Interviewer: Which surface of the target, a cold-shock DNA-binding domain protein, does this minibinder cover?

Designer: It lies across a face of beta strands and the adjoining loops, where a leucine sits among small polar and charged side chains. All the structures and effects on binding here are computed, and none has been measured.

Interviewer: The target sequence is: MQATVSRYDEASRSGTVLTDTGVEYPFSAGEMAGTPVRSFRTGQRVRIETSGSGAGTVISKIDFITLH

The 79-residue starting binder is: GNGHEGDYPPADLLIFFRPVARRVRRAAAAGEPPSPSTRRLVRTALRIARENRRSMRRLGTARQRREFRRLVRLFRRAA

Predicted starting complex, target first:
């Protein structure tokens, strides 16, 4: 699904994303497999994958949306 | 700022703003103040709006510019 980085701390390599439906998820780039090596910035469009359901939902993958 | 401004397309900026606005409107409809997390999102949206005002003016359609102004006003009241 698509989302936008709503907070990112470069030192901890962690932040939050806001989905297009208004749900905010935390992420830690250093702890996720397949995380891009580049840093994120607030306002960046991303593609995310989630795992689990309900209150147990977590981000399992986050990638930049590649521009043309 | 280091001069990195105005690099988001108007459509992408508004895609981010709309769910933030929805949170603000939902709180108002419930007669409640915005939550701390919603206020943080509003402050972030306002910062991004300032950094991209020129790009919105230059590249946004009339409809996008009107929506941008409307949403910024909403966010200023909610901040």

How do they meet?

Designer: On the binder's first helix, Phe16 rests on target Thr4, Ser6 and Leu18, Pro19 lies against target Leu18 and Asp20, and Arg23 hydrogen-bonds to the backbone of target Gly22. The second helix sets Leu41 against target Leu18 and Glu24, and Ile48 against target Thr42. Each trial is compared with the parent sequence, meaning the best design up to that point.

Interviewer: What happens with R23F and R47Y?

Designer: The pair is predicted to be deleterious. Binder Phe23 lies against target Gly22 but cannot supply arginine's hydrogen bond. On the second helix, Tyr47 makes fuller contact with target Thr42 than Arg47 does. The added packing may not repay the lost bond, though the two effects cannot be separated.

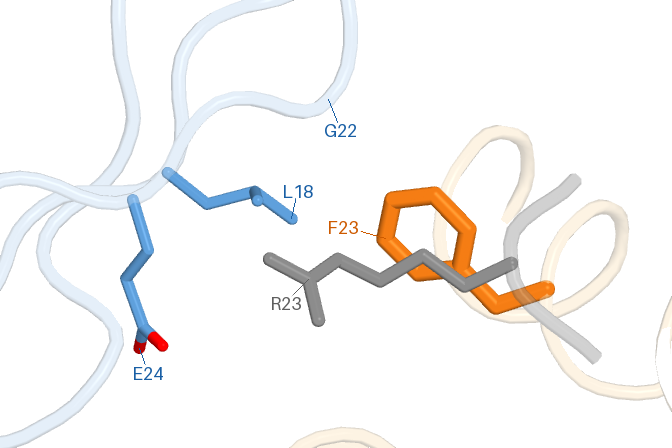
R23F beside target Leu18, Gly22 and Glu24, with the old side chain gray, the new one orange and target residues blue. The close-ups each come from a single predicted structure, whose polar contacts are dashed; the text follows the consensus of the predictions, so the two can differ.

Interviewer: And R47T alone?

Designer: That swap is predicted to be beneficial, and it joins the parent sequence. Binder Arg47 only grazes target Thr42, and the shorter, uncharged threonine has no lasting contact with the target. The contacts do not explain the gain.

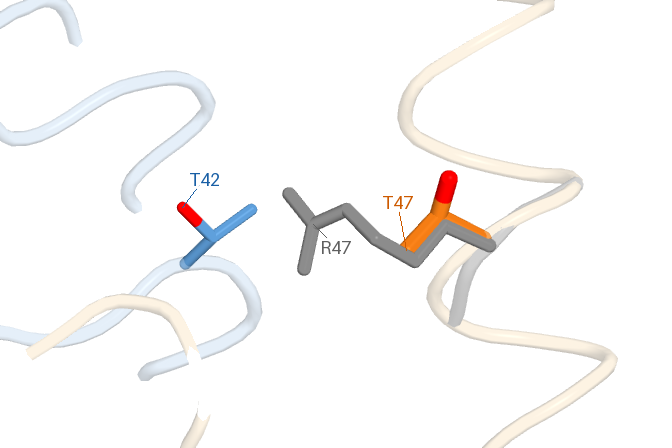
R47T near target Thr42.

Interviewer: How about F16L with L41S?

Designer: It scores far below the parent sequence, and the binder can no longer be placed reliably. Binder Phe16 and Leu41 cover target Leu18 from different helices. Shrinking one and making the other small and polar probably dismantles that hydrophobic cluster, although either swap could be responsible.

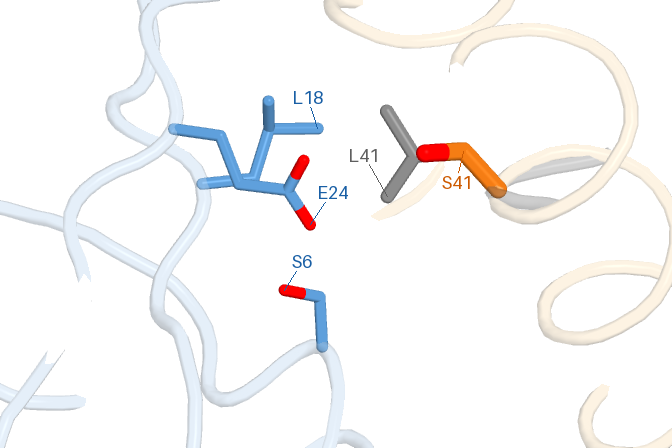
L41S laid onto the earlier design's pose, with target Ser6, Leu18 and Glu24.

Interviewer: What do F16Y and R26Q do?

Designer: They are strongly disfavored by the calculation, again leaving the binder's placement uncertain. Arg26, on the binder's first helix, has no regular target partner, so suspicion falls on position 16. Tyrosine's hydroxyl may be hard to accommodate where the ring meets target Thr4, Ser6 and Leu18, but this trial does not isolate it.

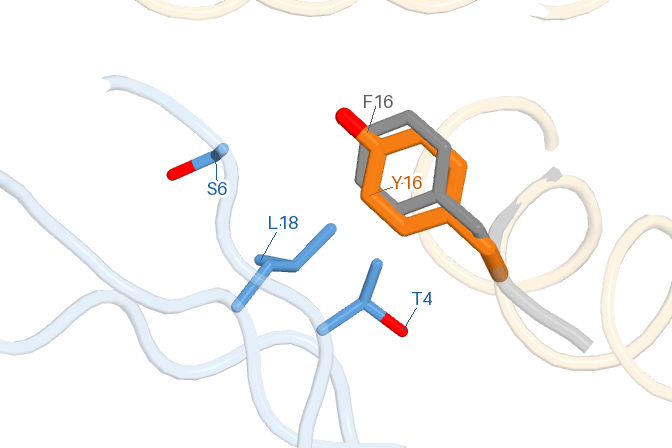
F16Y with target Thr4, Ser6 and Leu18.

Interviewer: And N2E together with D12E?

Designer: This combination is predicted to be harmful. Binder position 2, in the opening loop, engages the target with neither side chain. On the first helix, Glu12 lies against target Arg45 just as Asp12 does. It has the same charge and a longer reach, and the contacts show no clear cause for the loss.

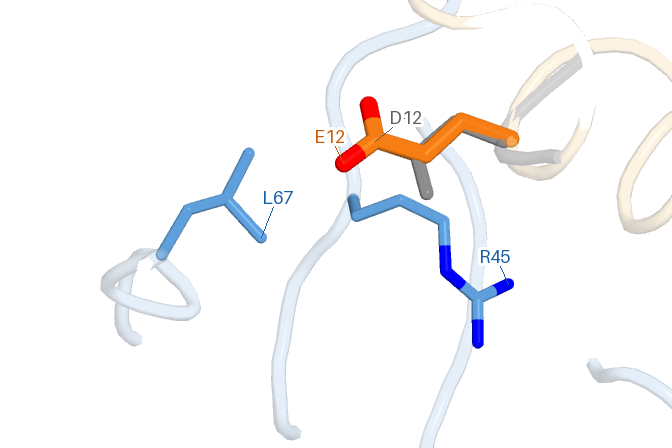
D12E with target Arg45 and Leu67.

Interviewer: What about P19V and L71A?

Designer: They are predicted to be neutral, and neither is kept. Binder Val19 covers target Leu18 and Asp20 as proline does, so one compact nonpolar residue seems able to replace another. Position 71, on the binder's third helix, stays out of the interface before and after.

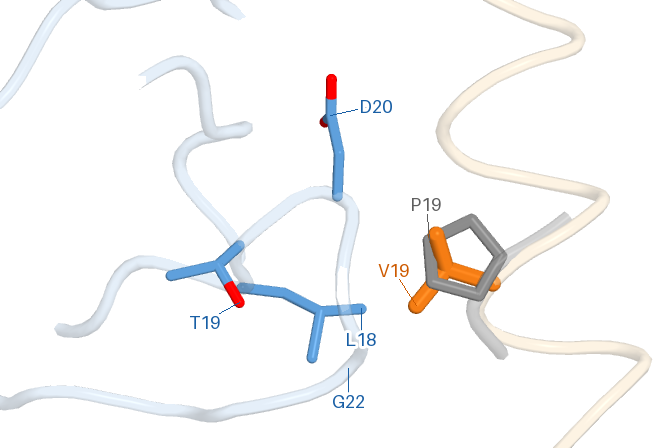
P19V with target Leu18, Thr19, Asp20 and Gly22.

Interviewer: How does P19L fare with I48L?

Designer: It scores above the parent sequence, so both swaps are carried forward alongside Thr47. Binder Leu19 retains the contacts with target Leu18 and Asp20, while Leu48 reaches target Gly43 as well as Thr42. Binder Thr44 also gains a hydrogen bond to the backbone of target Ser6. The helices may settle more snugly, but neither leucine can take sole credit.

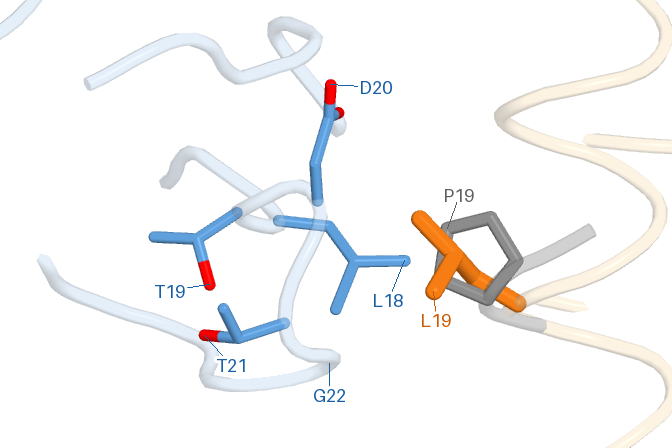
P19L with the target stretch from Leu18 to Gly22.

Interviewer: What does P9T do?

Designer: It is predicted to be highly deleterious. Pro9, in the binder's opening loop, rests on target Leu67, which threonine only brushes. The binder shifts, and its Ile15 loses target Arg45 while its Tyr8 gives up contacts with target Thr42 and Gln44. New contacts, including a salt bridge from binder Asp12 to target Arg45, do not compensate. Proline's rigid ring plausibly holds this end of the interface in position.

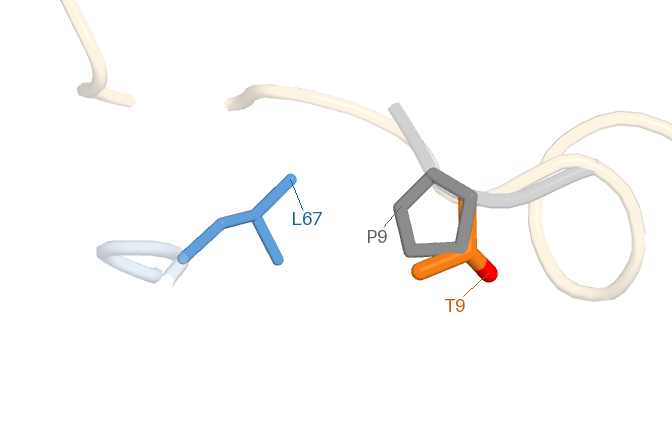
P9T near target Leu67, with the old binder laid onto the new pose.

Interviewer: And Y8L with T47R?

Designer: The pair scores level with the parent sequence, which stays unchanged. Binder Leu8 keeps tyrosine's contact with target Gly43, but loses Gln44 and the hydrogen bond to the Thr42 backbone. Binder Thr44 also loses its bond to target Ser6, and Arg47 again skims target Thr42. Restoring arginine has no evident cost here, so threonine's earlier advantage may depend on context.

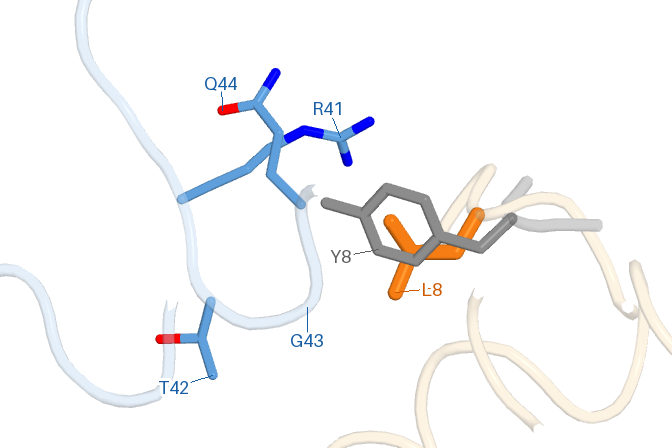
Y8L with target Arg41, Thr42, Gly43 and Gln44.

Interviewer: What about Y8L by itself?

Designer: It is predicted to be harmless but brings no gain, so the parent sequence keeps Tyr8. The same hydrogen bonds disappear, while binder Asp7 forms a salt bridge with target Arg41. That pairing may offset the losses, or those bonds may contribute little to begin with.

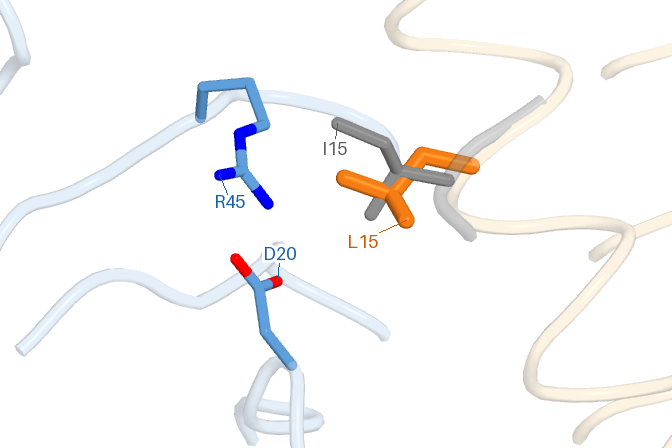
I15L with target Asp20 and Arg45.

Interviewer: The trial combining I15L and R23A comes between those two Y8L trials. How does it fare?

Designer: It scores far below the same parent sequence. On the binder's first helix, Ile15 rests against target Arg45, whereas Leu15 only grazes Arg45 and Asp20. Binder Ala23 cannot make arginine's bond to the backbone of target Gly22. Both changes weaken contacts, and either could account for the drop.

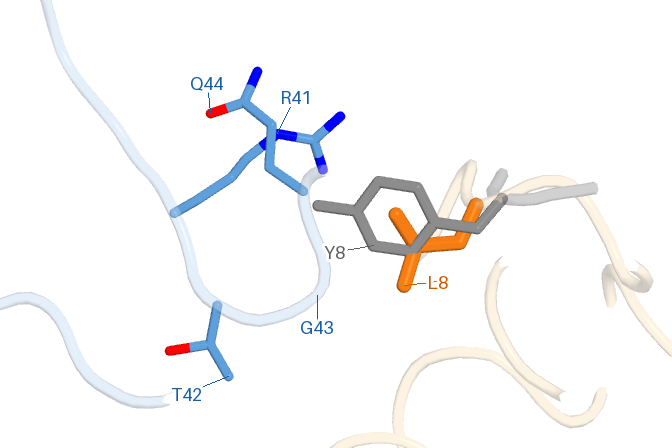
Y8L alone, beside the target stretch from Arg41 to Gln44.

Interviewer: What happens with N2E alone?

Designer: It is predicted to be neutral and is not kept. Neither asparagine nor glutamate at binder position 2 holds on to the target. That points to D12E as the likelier cause of the earlier pair's loss, although the parent sequence has changed since then.

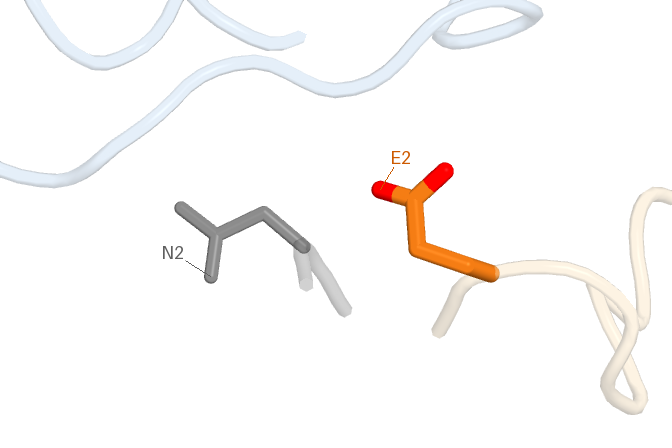
N2E, with the old binder laid onto the new pose and no target residue near enough to draw.

Interviewer: And Y8L with L19V?

Designer: This pair is predicted to be helpful, and both swaps enter the parent sequence. Binder Leu8 sits on target Gly43, and Val19 keeps target Leu18 and Asp20, while binder Phe16 and Thr44 both lose target Ser6. Since Y8L alone is neutral, the smaller valine probably helps, by itself or together with Leu8. The contacts do not show why.

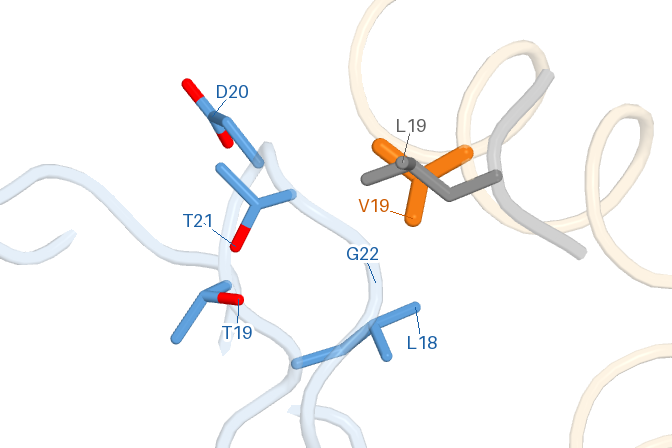
L19V with the target stretch from Leu18 to Gly22.

Interviewer: How do F16H and R23S compare?

Designer: They score below the parent sequence. Binder His16 still lies on target Thr4 and Leu18, but its ring is smaller and more polar than phenylalanine's. Binder Ser23 loses the bond to target Gly22. Poorer hydrophobic cover and the missing bond could both contribute.

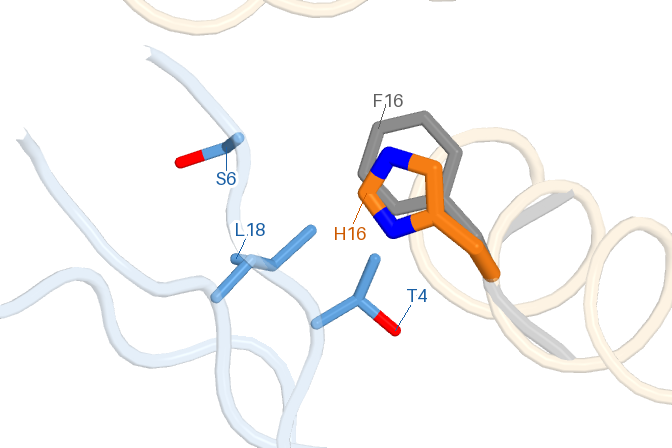
F16H with target Thr4, Ser6 and Leu18.

Interviewer: What about V19H and R23L?

Designer: The calculation disfavors them. Binder His19 gains a hydrogen bond to target Asp20 but leaves Leu18. Binder Leu23 only brushes target Leu18 and Gly22, and its side chain cannot bond to the backbone. Although binder Phe16 regains target Ser6, the new contacts apparently do not make up for the old ones.

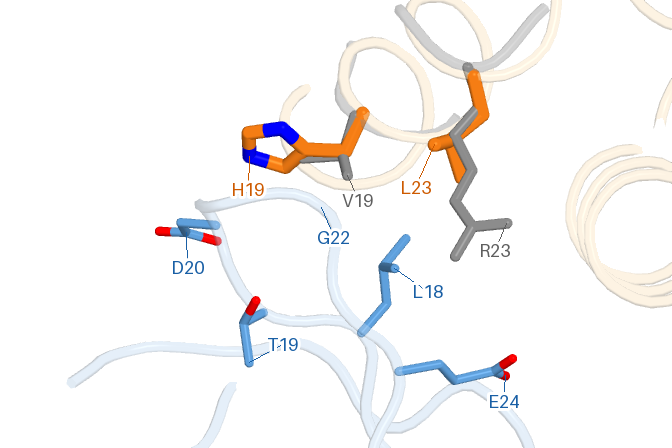
V19H and R23L with target Leu18, Thr19, Asp20, Gly22 and Glu24.

Interviewer: And F16R with V19L?

Designer: They are predicted to be very harmful, and no dependable arrangement of the complex emerges. Binder Leu19 is tolerated in an earlier parent sequence, so Arg16 is the likelier cause. It puts a flexible, charged side chain where a nonpolar ring covers target Thr4 and Leu18.

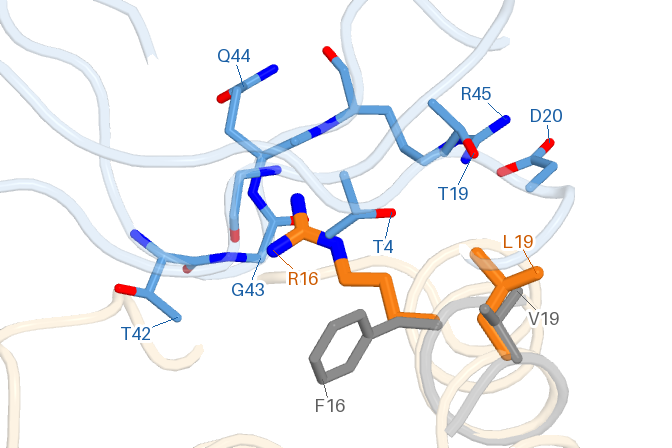
V19L and F16R laid onto the earlier design's pose, with target residues including Thr4, Asp20 and Arg45.

Interviewer: What does F16D do?

Designer: It scores far below the parent sequence, and the binder's position becomes uncertain. Here the effect belongs to binder position 16 alone. Aspartate is short and costly to remove from water, which probably makes it a poor cover for target Leu18.

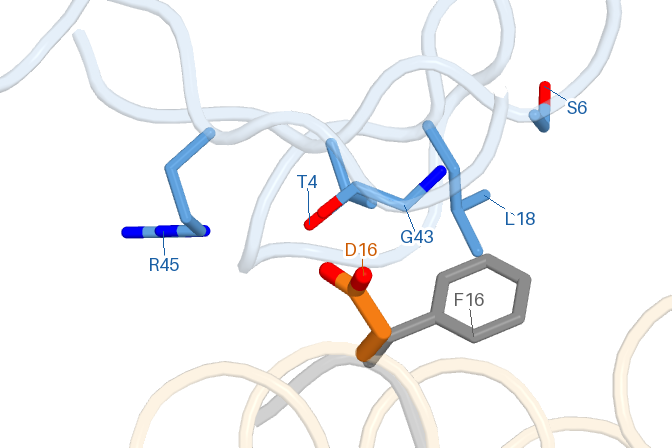
F16D laid onto the earlier design's pose, with target Thr4, Ser6, Leu18, Gly43 and Arg45.

Interviewer: Which design ranks highest overall?

Designer: The one carrying Y8L, P19V, R47T and I48L. It scores far above the start, and its interface is predicted with confidence. Its sequence is: GNGHEGDLPPADLLIFFRVVARRVRRAAAAGEPPSPSTRRLVRTALTLARENRRSMRRLGTARQRREFRRLVRLFRRAA

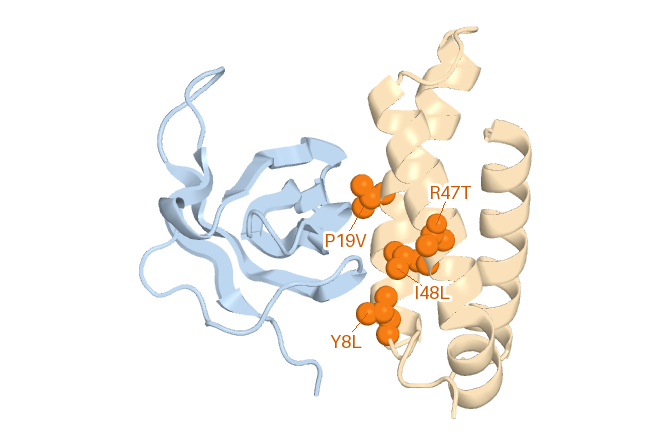
The whole final complex, with the target pale blue, the binder pale orange and side chains that differ from the start as orange spheres.

Interviewer: So what does this target want from a binder?

Designer: The predictions favor nonpolar cover for target Leu18, supplied by binder Phe16, Leu41 and a compact residue such as valine at 19. Beside that cluster, they favor binder Arg23 reaching the backbone of target Gly22. Every variant lacking it scores lower, though always with another swap present. In the final model, binder Arg22 also bonds to the backbone of target Asp20 and Thr21.

Further along, they favor binder Pro9 on target Leu67, Asp12 and Ile15 against target Arg45, and Leu48 over target Thr42 and Gly43. Binder position 8 accepts leucine or tyrosine, and neighboring Asp7 can pair with target Arg41. The predictions argue against polar or charged replacements for Phe16, against loosening the loop at Pro9, and against assuming that a similar side chain or an extra contact will improve the fit.